# A minibinder interface with bacterial shikimate kinase

The target, a bacterial shikimate kinase, has the sequence: MLENDNNNIFLIGPMGSGKTSVGAIVAKILAKEFHDTDQEIEAGTGVDISYVFDVEGEMGFRKREEKLVTAITQKKNIVLATGGGAIESEKNRHCLASNGFVVYLETSLEDQVLRARPSGKRPLLQNVDPKKKLQELMHKRKSLYESIADTIVKTEGHNSHSLAKQVIENFDAHRNSKP

The starting design, a minibinder of 75 residues, has the sequence: MTQEERLELFDEIFRITEEELAKNLDKVTNEEGFEAFKKSILAKVAPYKKKSKLIYEVAVKLTLKDIKEERLAAQ

Co-folded model of the target and the binder:
Amino acid sequence: MLENDNNNIFLIGPMGSGKTSVGAIVAKILAKEFHDTDQEIEAGTGVDISYVFDVEGEMGFRKREEKLVTAITQKKNIVLATGGGAIESEKNRHCLASNGFVVYLETSLEDQVLRARPSGKRPLLQNVDPKKKLQELMHKRKSLYESIADTIVKTEGHNSHSLAKQVIENFDAHRNSKP
Amino acid sequence: MTQEERLELFDEIFRITEEELAKNLDKVTNEEGFEAFKKSILAKVAPYKKKSKLIYEVAVKLTLKDIKEERLAAQ
Repeated sequence: MLENDNNNIFLIGPMGSGKTSVGAIVAKILAKEFHDTDQEIEAGTGVDISYVFDVEGEMGFRKREEKLVTAITQKKNIVLATGGGAIESEKNRHCLASNGFVVYLETSLEDQVLRARPSGKRPLLQNVDPKKKLQELMHKRKSLYESIADTIVKTEGHNSHSLAKQVIENFDAHRNSKP
Repeated sequence: MTQEERLELFDEIFRITEEELAKNLDKVTNEEGFEAFKKSILAKVAPYKKKSKLIYEVAVKLTLKDIKEERLAAQ
């Protein structure tokens, strides 16, 4: 327990769960460095995520994502927002679980659909029924999120203000419970 | 600035925004109404920028995004 006290918070969950928005304010309040895997891939490649998927395929994107998660999780005093599919890699699950406090932002299918519609730039949702695809992804991924979560925060009925405060409260409680 | 002071600033910006929304619920129903509301909020919270620019920018952006989604995306 004390060997892996890197003072990190890792936000996991489906697209539309608010990981980036909530993570950014949590990082500012806790005086931590903020990282977002999708944003860092975009910065490193110079193109958006959908373009990376088009050129390199999902496999190429996941390879980039895995290398990035491996590197970022070695940092200290950060908040990391992961892409929704990062959890599918066993290596990513290990890196996340071993190096920080993992917060699963559990989001209903209805909210995922609502928040995904304005973003036509989500590669996995292009040219498909978004509800059916999001349902398929949730069915595939839910147990993976739960398997490494240190805490689960339900997003239904909450705004980003209350979510950020809940994440901070849970993190502070976690730190104070360490032997 | 302490973690508590940063939280208080976040809470205060949220509180001011919610109070103003409550006074203008019938007007924040479309893009035009939201933009007028946004201008009003920016004016009311402008003094807090001197306390922490970083908290101000993220808190204001987050709060206004939530309100826009709640008030407009349901239509």

The site is built mainly from two helical stretches of the kinase. One presents Ser21, Ala24, Ile25, Lys28, Ile29 and Leu30, a largely nonpolar surface. The other, which follows the loop residue Asn159, presents the more polar Ser160, His161 and Lys165. The starting binder meets them with Gln3, Arg6, Leu7, Phe10, Asp11 and Phe14 on its helix 1, and with Ile55, Val58, Leu62, Lys65 and Asp66 on its helix 3.

All structures and outcomes described here are computed predictions, plausible but not confirmed by experiment. Each design adds one binder mutation to the working design, meaning the best variant so far, and is compared with it.

## The surfaces around target Lys28 and His161

With p.Arg6Leu, predicted affinity falls. In the starting design, Arg6 reaches from helix 1 to hydrogen-bond with the backbone of target Lys28 and Ile29, and it also rests against Ile29. The leucine variant cannot be placed reliably on the target. Its side chain has no hydrogen-bond donor, so the loss of these backbone bonds is a likely cause.

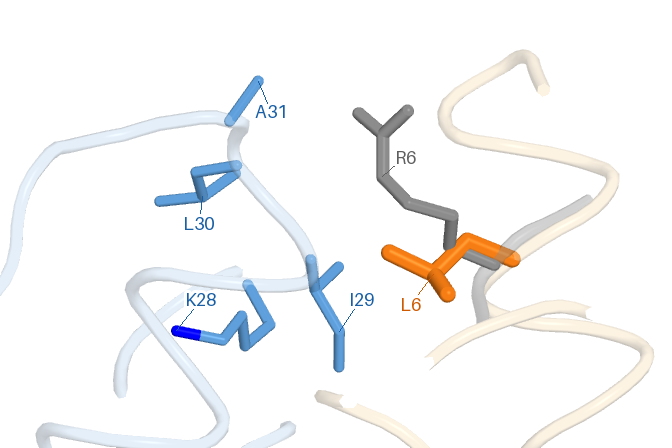
The p.Arg6Leu variant is laid onto the working design's pose beside target Lys28 and Ile29, with the old side chain in gray, the new one in orange and target residues in blue. In every panel, a dashed line is a polar contact in that particular model; the text counts only contacts that most of the models share.

The design carrying p.Asp11Glu is expected to be a much weaker binder. Asp11, on helix 1, forms a hydrogen bond with target His161 and a salt bridge with target Lys165. Glutamate keeps the charge and adds only a methylene group, yet the binding mode becomes uncertain. This suggests that the carboxylate must sit at a particular distance from the helix.

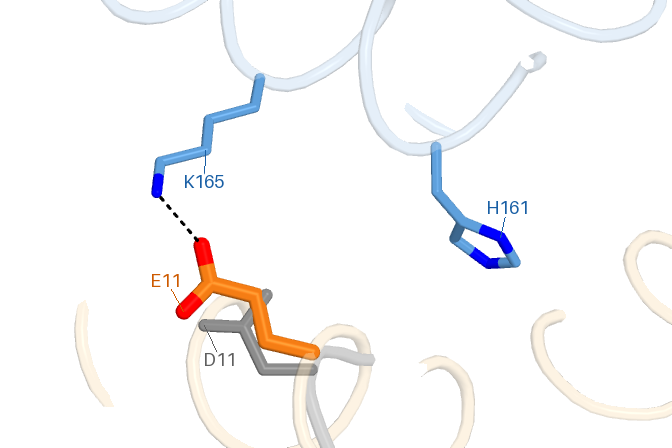
The p.Asp11Glu mutation is shown with target His161 and Lys165.

On helix 3, p.Leu54Val leaves predicted affinity essentially unchanged. Leu54 only grazes target Lys28, whereas valine settles against it. Meanwhile, binder Arg6 loses its hydrogen bond to the backbone of that lysine. The gain and the loss may offset each other, and the mutation is not kept.

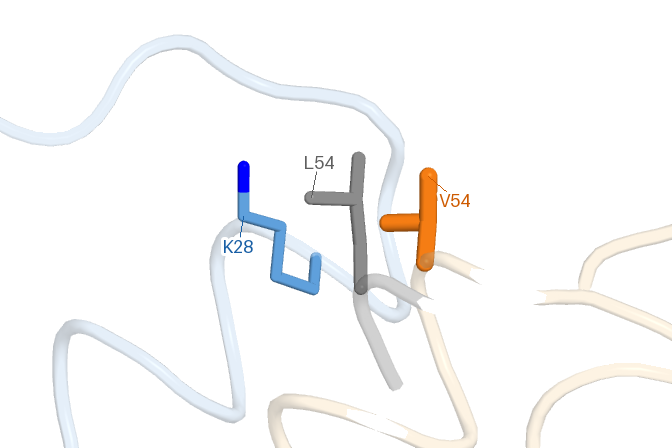
The p.Leu54Val mutation is shown next to target Lys28.

Predicted affinity decreases sharply with p.Arg6Ile. Like leucine, isoleucine cannot reproduce the arginine's hydrogen bonds to the target backbone, and no dependable complex emerges. Branching close to the main chain also makes isoleucine less suited to a helix than leucine, which might account for the larger penalty.

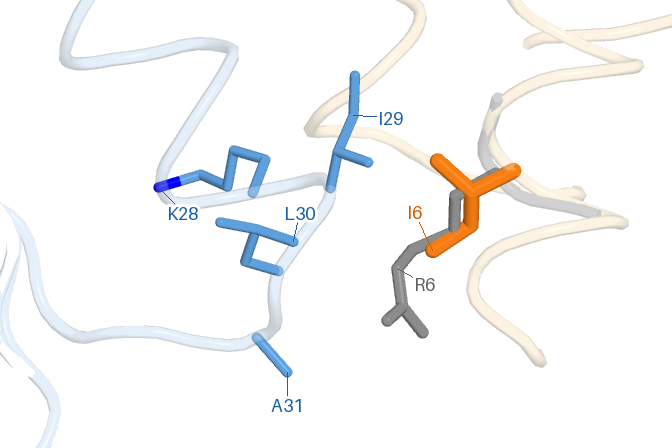
The p.Arg6Ile variant is superposed on the working design's pose near target Lys28, Ile29, Leu30 and Ala31.

The p.Val58Leu design comes out behind in the prediction. Val58, on helix 3, nestles among target Ala24, Ile25 and Lys28, while the contacts of the leucine cannot be assigned with confidence. Both side chains are nonpolar, so the difficulty is probably one of fit, with leucine too long for the space.

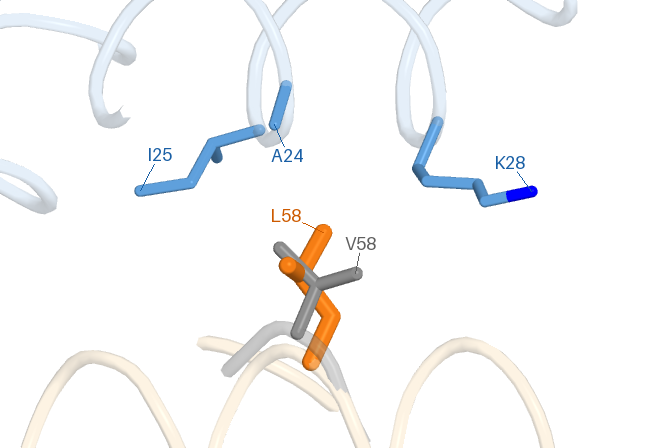
The p.Val58Leu mutation is shown among target Ala24, Ile25 and Lys28.

## The target's Asn159 to Lys165 segment and the flanks of the site

With p.Phe14Leu, predicted affinity falls steeply. Phe14, on helix 1, lies against target Asn159 and His161, and without it the binder has no well-defined position. An aromatic ring offers a broad, flat face to amide and imidazole groups, which the smaller, branched leucine presumably cannot match.

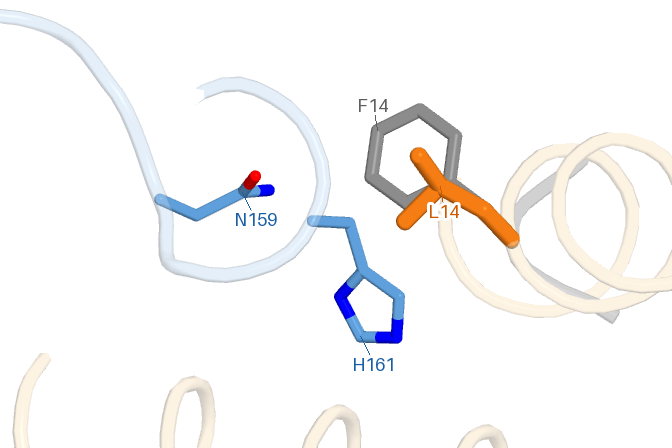
The p.Phe14Leu mutation is shown beside target Asn159 and His161.

A much weaker binder is also expected from p.Gln3Asp. Near the start of helix 1, Gln3 touches target Leu30 and hydrogen-bonds to target Asp172. The variant gives no trustworthy arrangement to inspect, but aspartate is shorter, lacks the amide donor and would bring negative charge toward Asp172. Repulsion may therefore compound the loss of the bond.

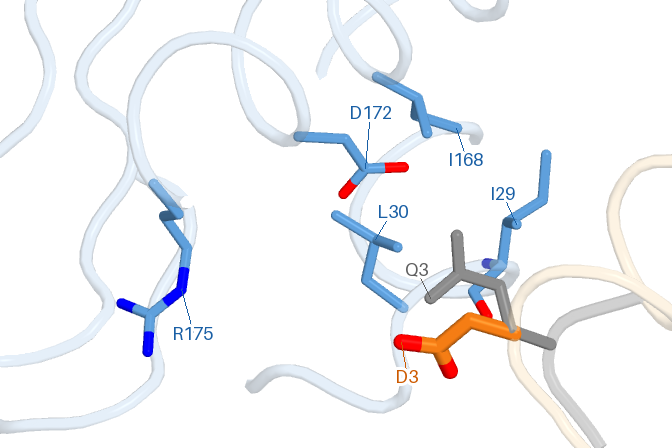
The p.Gln3Asp mutation is shown with nearby target residues, including Leu30, Asp172 and Arg175.

The p.Asp66Asn design comes out far behind in the prediction. Asp66, on helix 3, sits against target Ser160 and hydrogen-bonds to both its backbone and its side chain. Asparagine is almost the same size, yet leaves the docking unresolved. It removes the charge and exchanges an accepting oxygen for a donor group, so the serine site appears to need the full carboxylate.

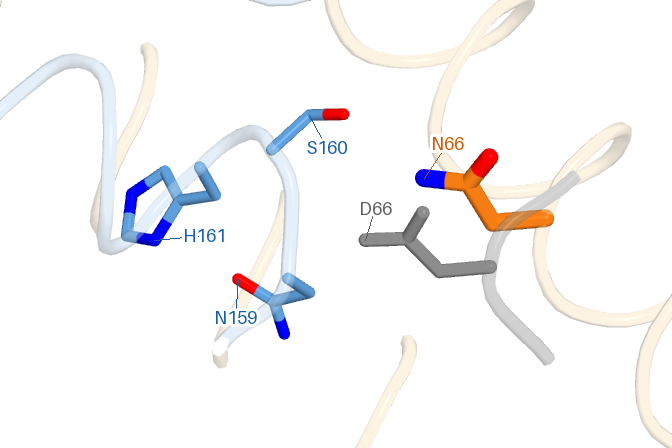
The p.Asp66Asn mutation is shown with target Asn159, Ser160 and His161.

Reversing a charge through p.Asp11Arg greatly decreases predicted affinity. The carboxylate that engages target His161 and Lys165 gives way to a long, positive side chain, and the model settles on no reliable complex. Arginine cannot form the salt bridge and would probably be repelled by the lysine.

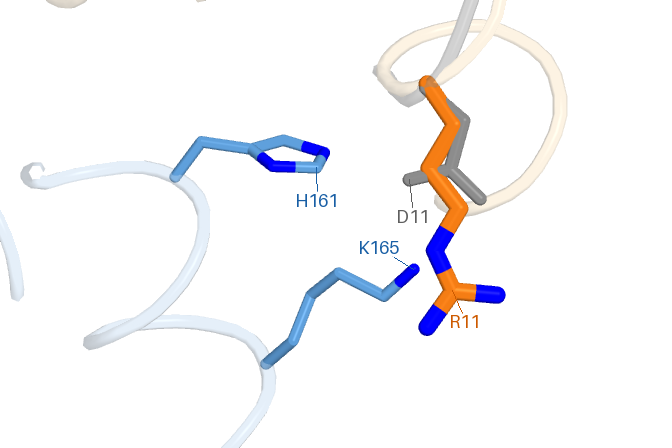
The p.Asp11Arg variant is laid onto the working design's pose beside target His161 and Lys165.

Near the end of helix 3, p.Ala73Lys comes out about level in the prediction. Ala73 makes only glancing contact with target Leu114, and the lysine merely brushes target Leu114 and Arg117. The position seems too peripheral for this exchange to matter, and the starting sequence remains the working design.

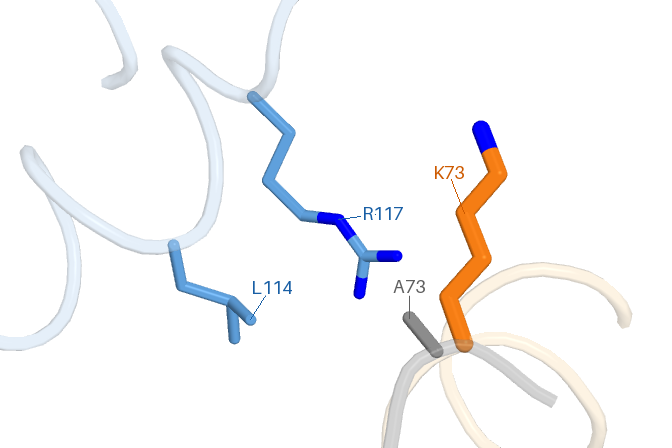
The p.Ala73Lys mutation is shown near target Leu114 and Arg117.

## Binder position 54 and the central face of helix 1

Predicted affinity rises with p.Leu54Gly. Glycine, like the leucine it replaces, has only marginal contact with target Lys28, so the contacts do not explain the gain. Glycine usually destabilizes a helix, although here it might allow helix 3 to adjust subtly. This variant becomes the working design.

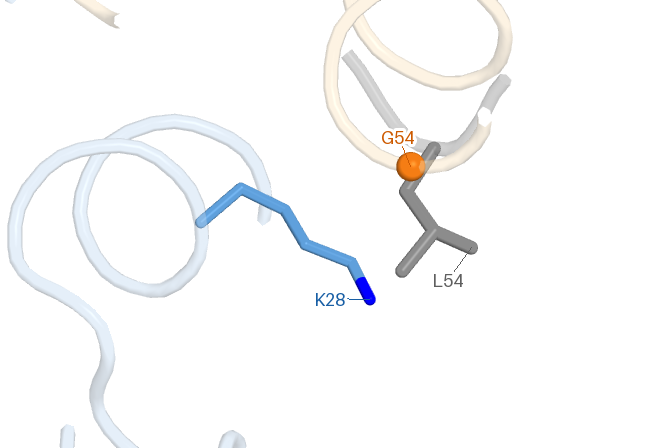
The p.Leu54Gly mutation is shown next to target Lys28.

Applied on the Gly54 background, p.Asp11Arg again gives a design expected to be a far weaker binder. Here Asp11 leans against target Lys165 while keeping its salt bridge to that residue and its hydrogen bond to target His161. With arginine, the placement is once more uncertain. Together with the glutamate variant, this points to a need for both negative charge and short reach.

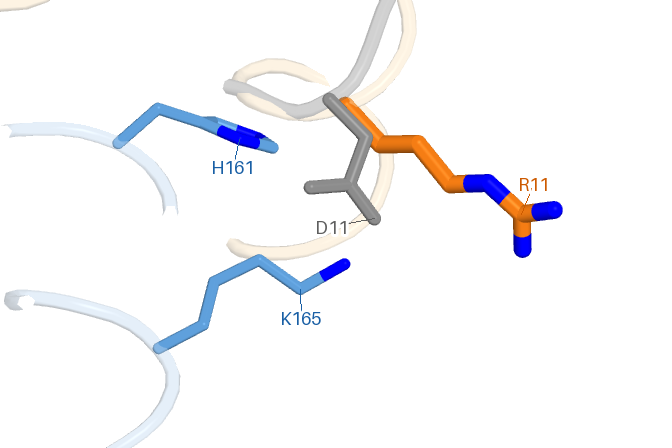
The p.Asp11Arg variant is superposed on the pose of the Gly54 design, with target His161 and Lys165 drawn.

The p.Phe10Ser mutation brings a large decrease in predicted affinity. Phe10, on helix 1, bridges both helical stretches of the site, meeting target Ile25 and Ile29 on one side and His161 and Ala164 on the other. The serine variant has no convincing bound arrangement. A small polar group would probably leave this central space unfilled.

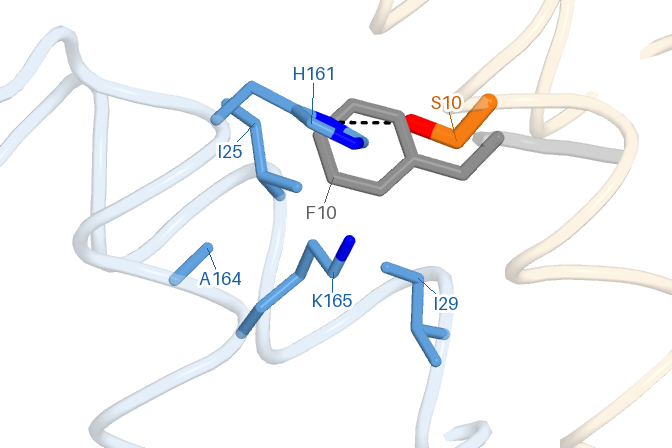
The p.Phe10Ser mutation is shown among target Ile25, Ile29, His161, Ala164 and Lys165.

The design with p.Phe14Ile is expected to be a weaker binder. Isoleucine retains the contact with target His161 but no longer reaches Asn159, and binder Val58 also loses touch with target Ala24. Since neither aliphatic replacement matches phenylalanine, the size and shape of the ring seem to count for more than hydrophobicity alone.

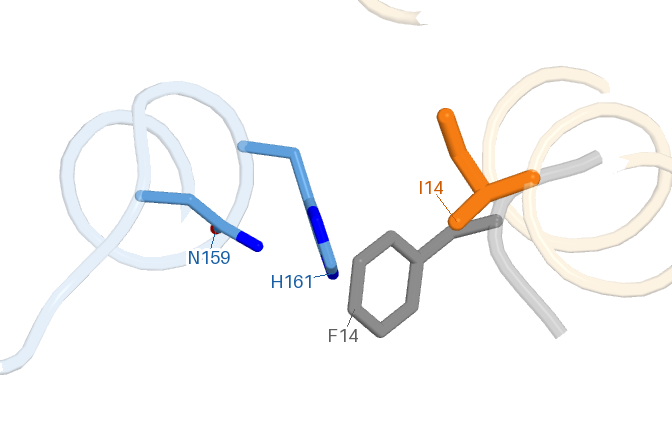
The p.Phe14Ile mutation is shown beside target Asn159 and His161.

## The outer positions of helix 1 and the surface around target Ser21

With p.Glu18Gln, the design comes out ahead in the prediction. Neither glutamate nor glutamine at this helix 1 position makes a persistent contact with the target, so no direct interaction accounts for the result. Removing a negative charge could act through longer-range electrostatics or through the binder's own fold. Gln18 joins Gly54 in the working design.

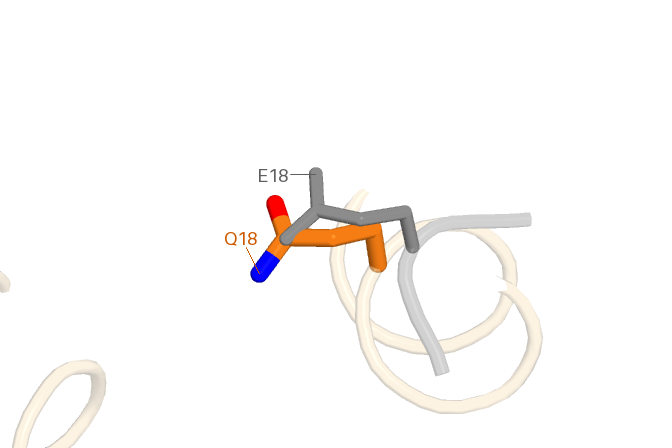
The p.Glu18Gln mutation is shown with no target residue close enough to be drawn.

Predicted affinity decreases with p.Gln3His. Histidine preserves the glutamine's contact with target Leu30 but loses the hydrogen bond to target Asp172. The rigid ring finds no other polar partner, and this uncompensated loss plausibly explains the result.

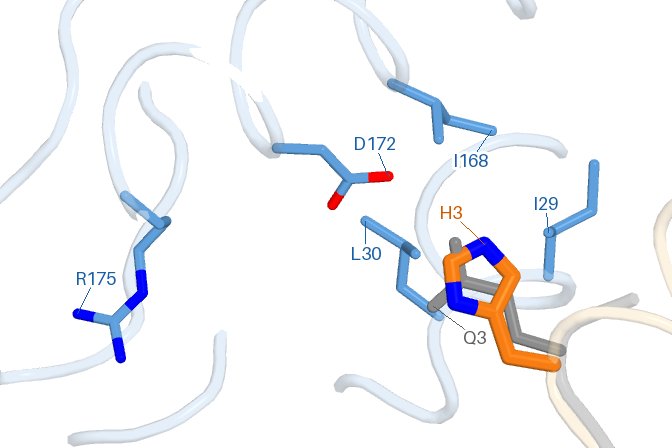
The p.Gln3His mutation is shown with nearby target residues, including Leu30, Ile168 and Asp172.

The p.Leu62Tyr design is expected to be a stronger binder. Leu62, on helix 3, contacts target Ser21, Ile25 and Ser160, whereas tyrosine lies along Ser21, Ala24 and Ile25. Elsewhere, binder Phe10 loses its contact with target Ala164, and binder Lys65 its hydrogen bond to target Ser21. The broad ring may cover this target helix well enough to outweigh those losses. Tyr62 is carried forward.

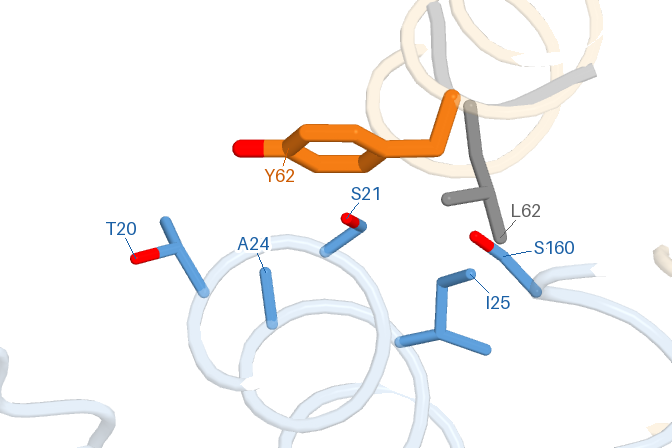
The p.Leu62Tyr mutation is shown with target Thr20, Ser21, Ala24, Ile25 and Ser160.

With p.Gln3Asn, predicted affinity increases. Asparagine gives up the hydrogen bond to target Asp172 but stays against Leu30 and engages the target's N-terminal loop. There it touches Leu2 and hydrogen-bonds to the Leu2 backbone and to Asn4. Binder Leu7 gains a contact with target Leu2 as well. The short, neutral amide thus appears to more than replace the lost bond, and the mutation is kept.

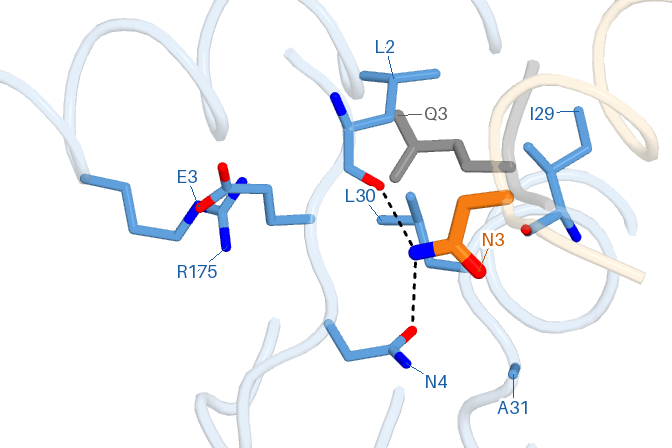
The p.Gln3Asn mutation is shown with nearby target residues, including Leu2, Asn4 and Leu30.

## The interface as a whole

The best design overall combines p.Gln3Asn, p.Glu18Gln, p.Leu54Gly and p.Leu62Tyr. It is expected to be a much stronger binder than the starting design, and its interface is modelled with confidence.

Its sequence is: MTNEERLELFDEIFRITQEELAKNLDKVTNEEGFEAFKKSILAKVAPYKKKSKGIYEVAVKYTLKDIKEERLAAQ

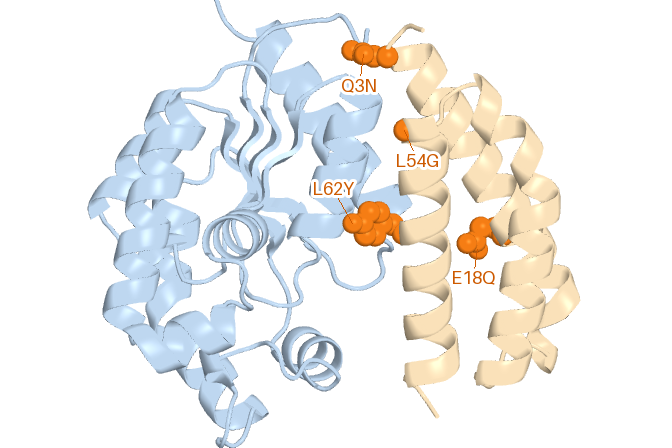
The whole final complex is shown with the target in pale blue, the binder in pale orange and the side chains that differ from the start as orange spheres.

The predictions favor a binder with a closely fitted nonpolar center. Binder Phe10 spans target Ile25, Ile29 and His161, Phe14 covers target Asn159 and His161, and Tyr62 lies along target Ser21, Ala24 and Ile25. Beside these rings, position 58 prefers the compact valine to leucine. Binder Leu7 and Ile55 complete the packing around target Ile29, although neither is varied here.

Around this center, the predictions favor specific polar groups. These are Arg6 for the backbone of target Lys28 and Ile29, Asp11 for target His161 and Lys165, and Asp66 for target Ser160. Position 3 prefers a neutral amide, especially an asparagine that engages the target's N-terminal loop. Binder Gly54 and Gln18 are also preferred, for reasons the contacts leave open.

The changes to avoid, by the same predictions, are aliphatic side chains at binder positions 6 and 14, a small polar residue at 10, and aspartate or histidine at 3. Even conservative exchanges are strongly disfavored at the interface aspartates, whether the side chain is lengthened at position 11 or neutralized at position 66.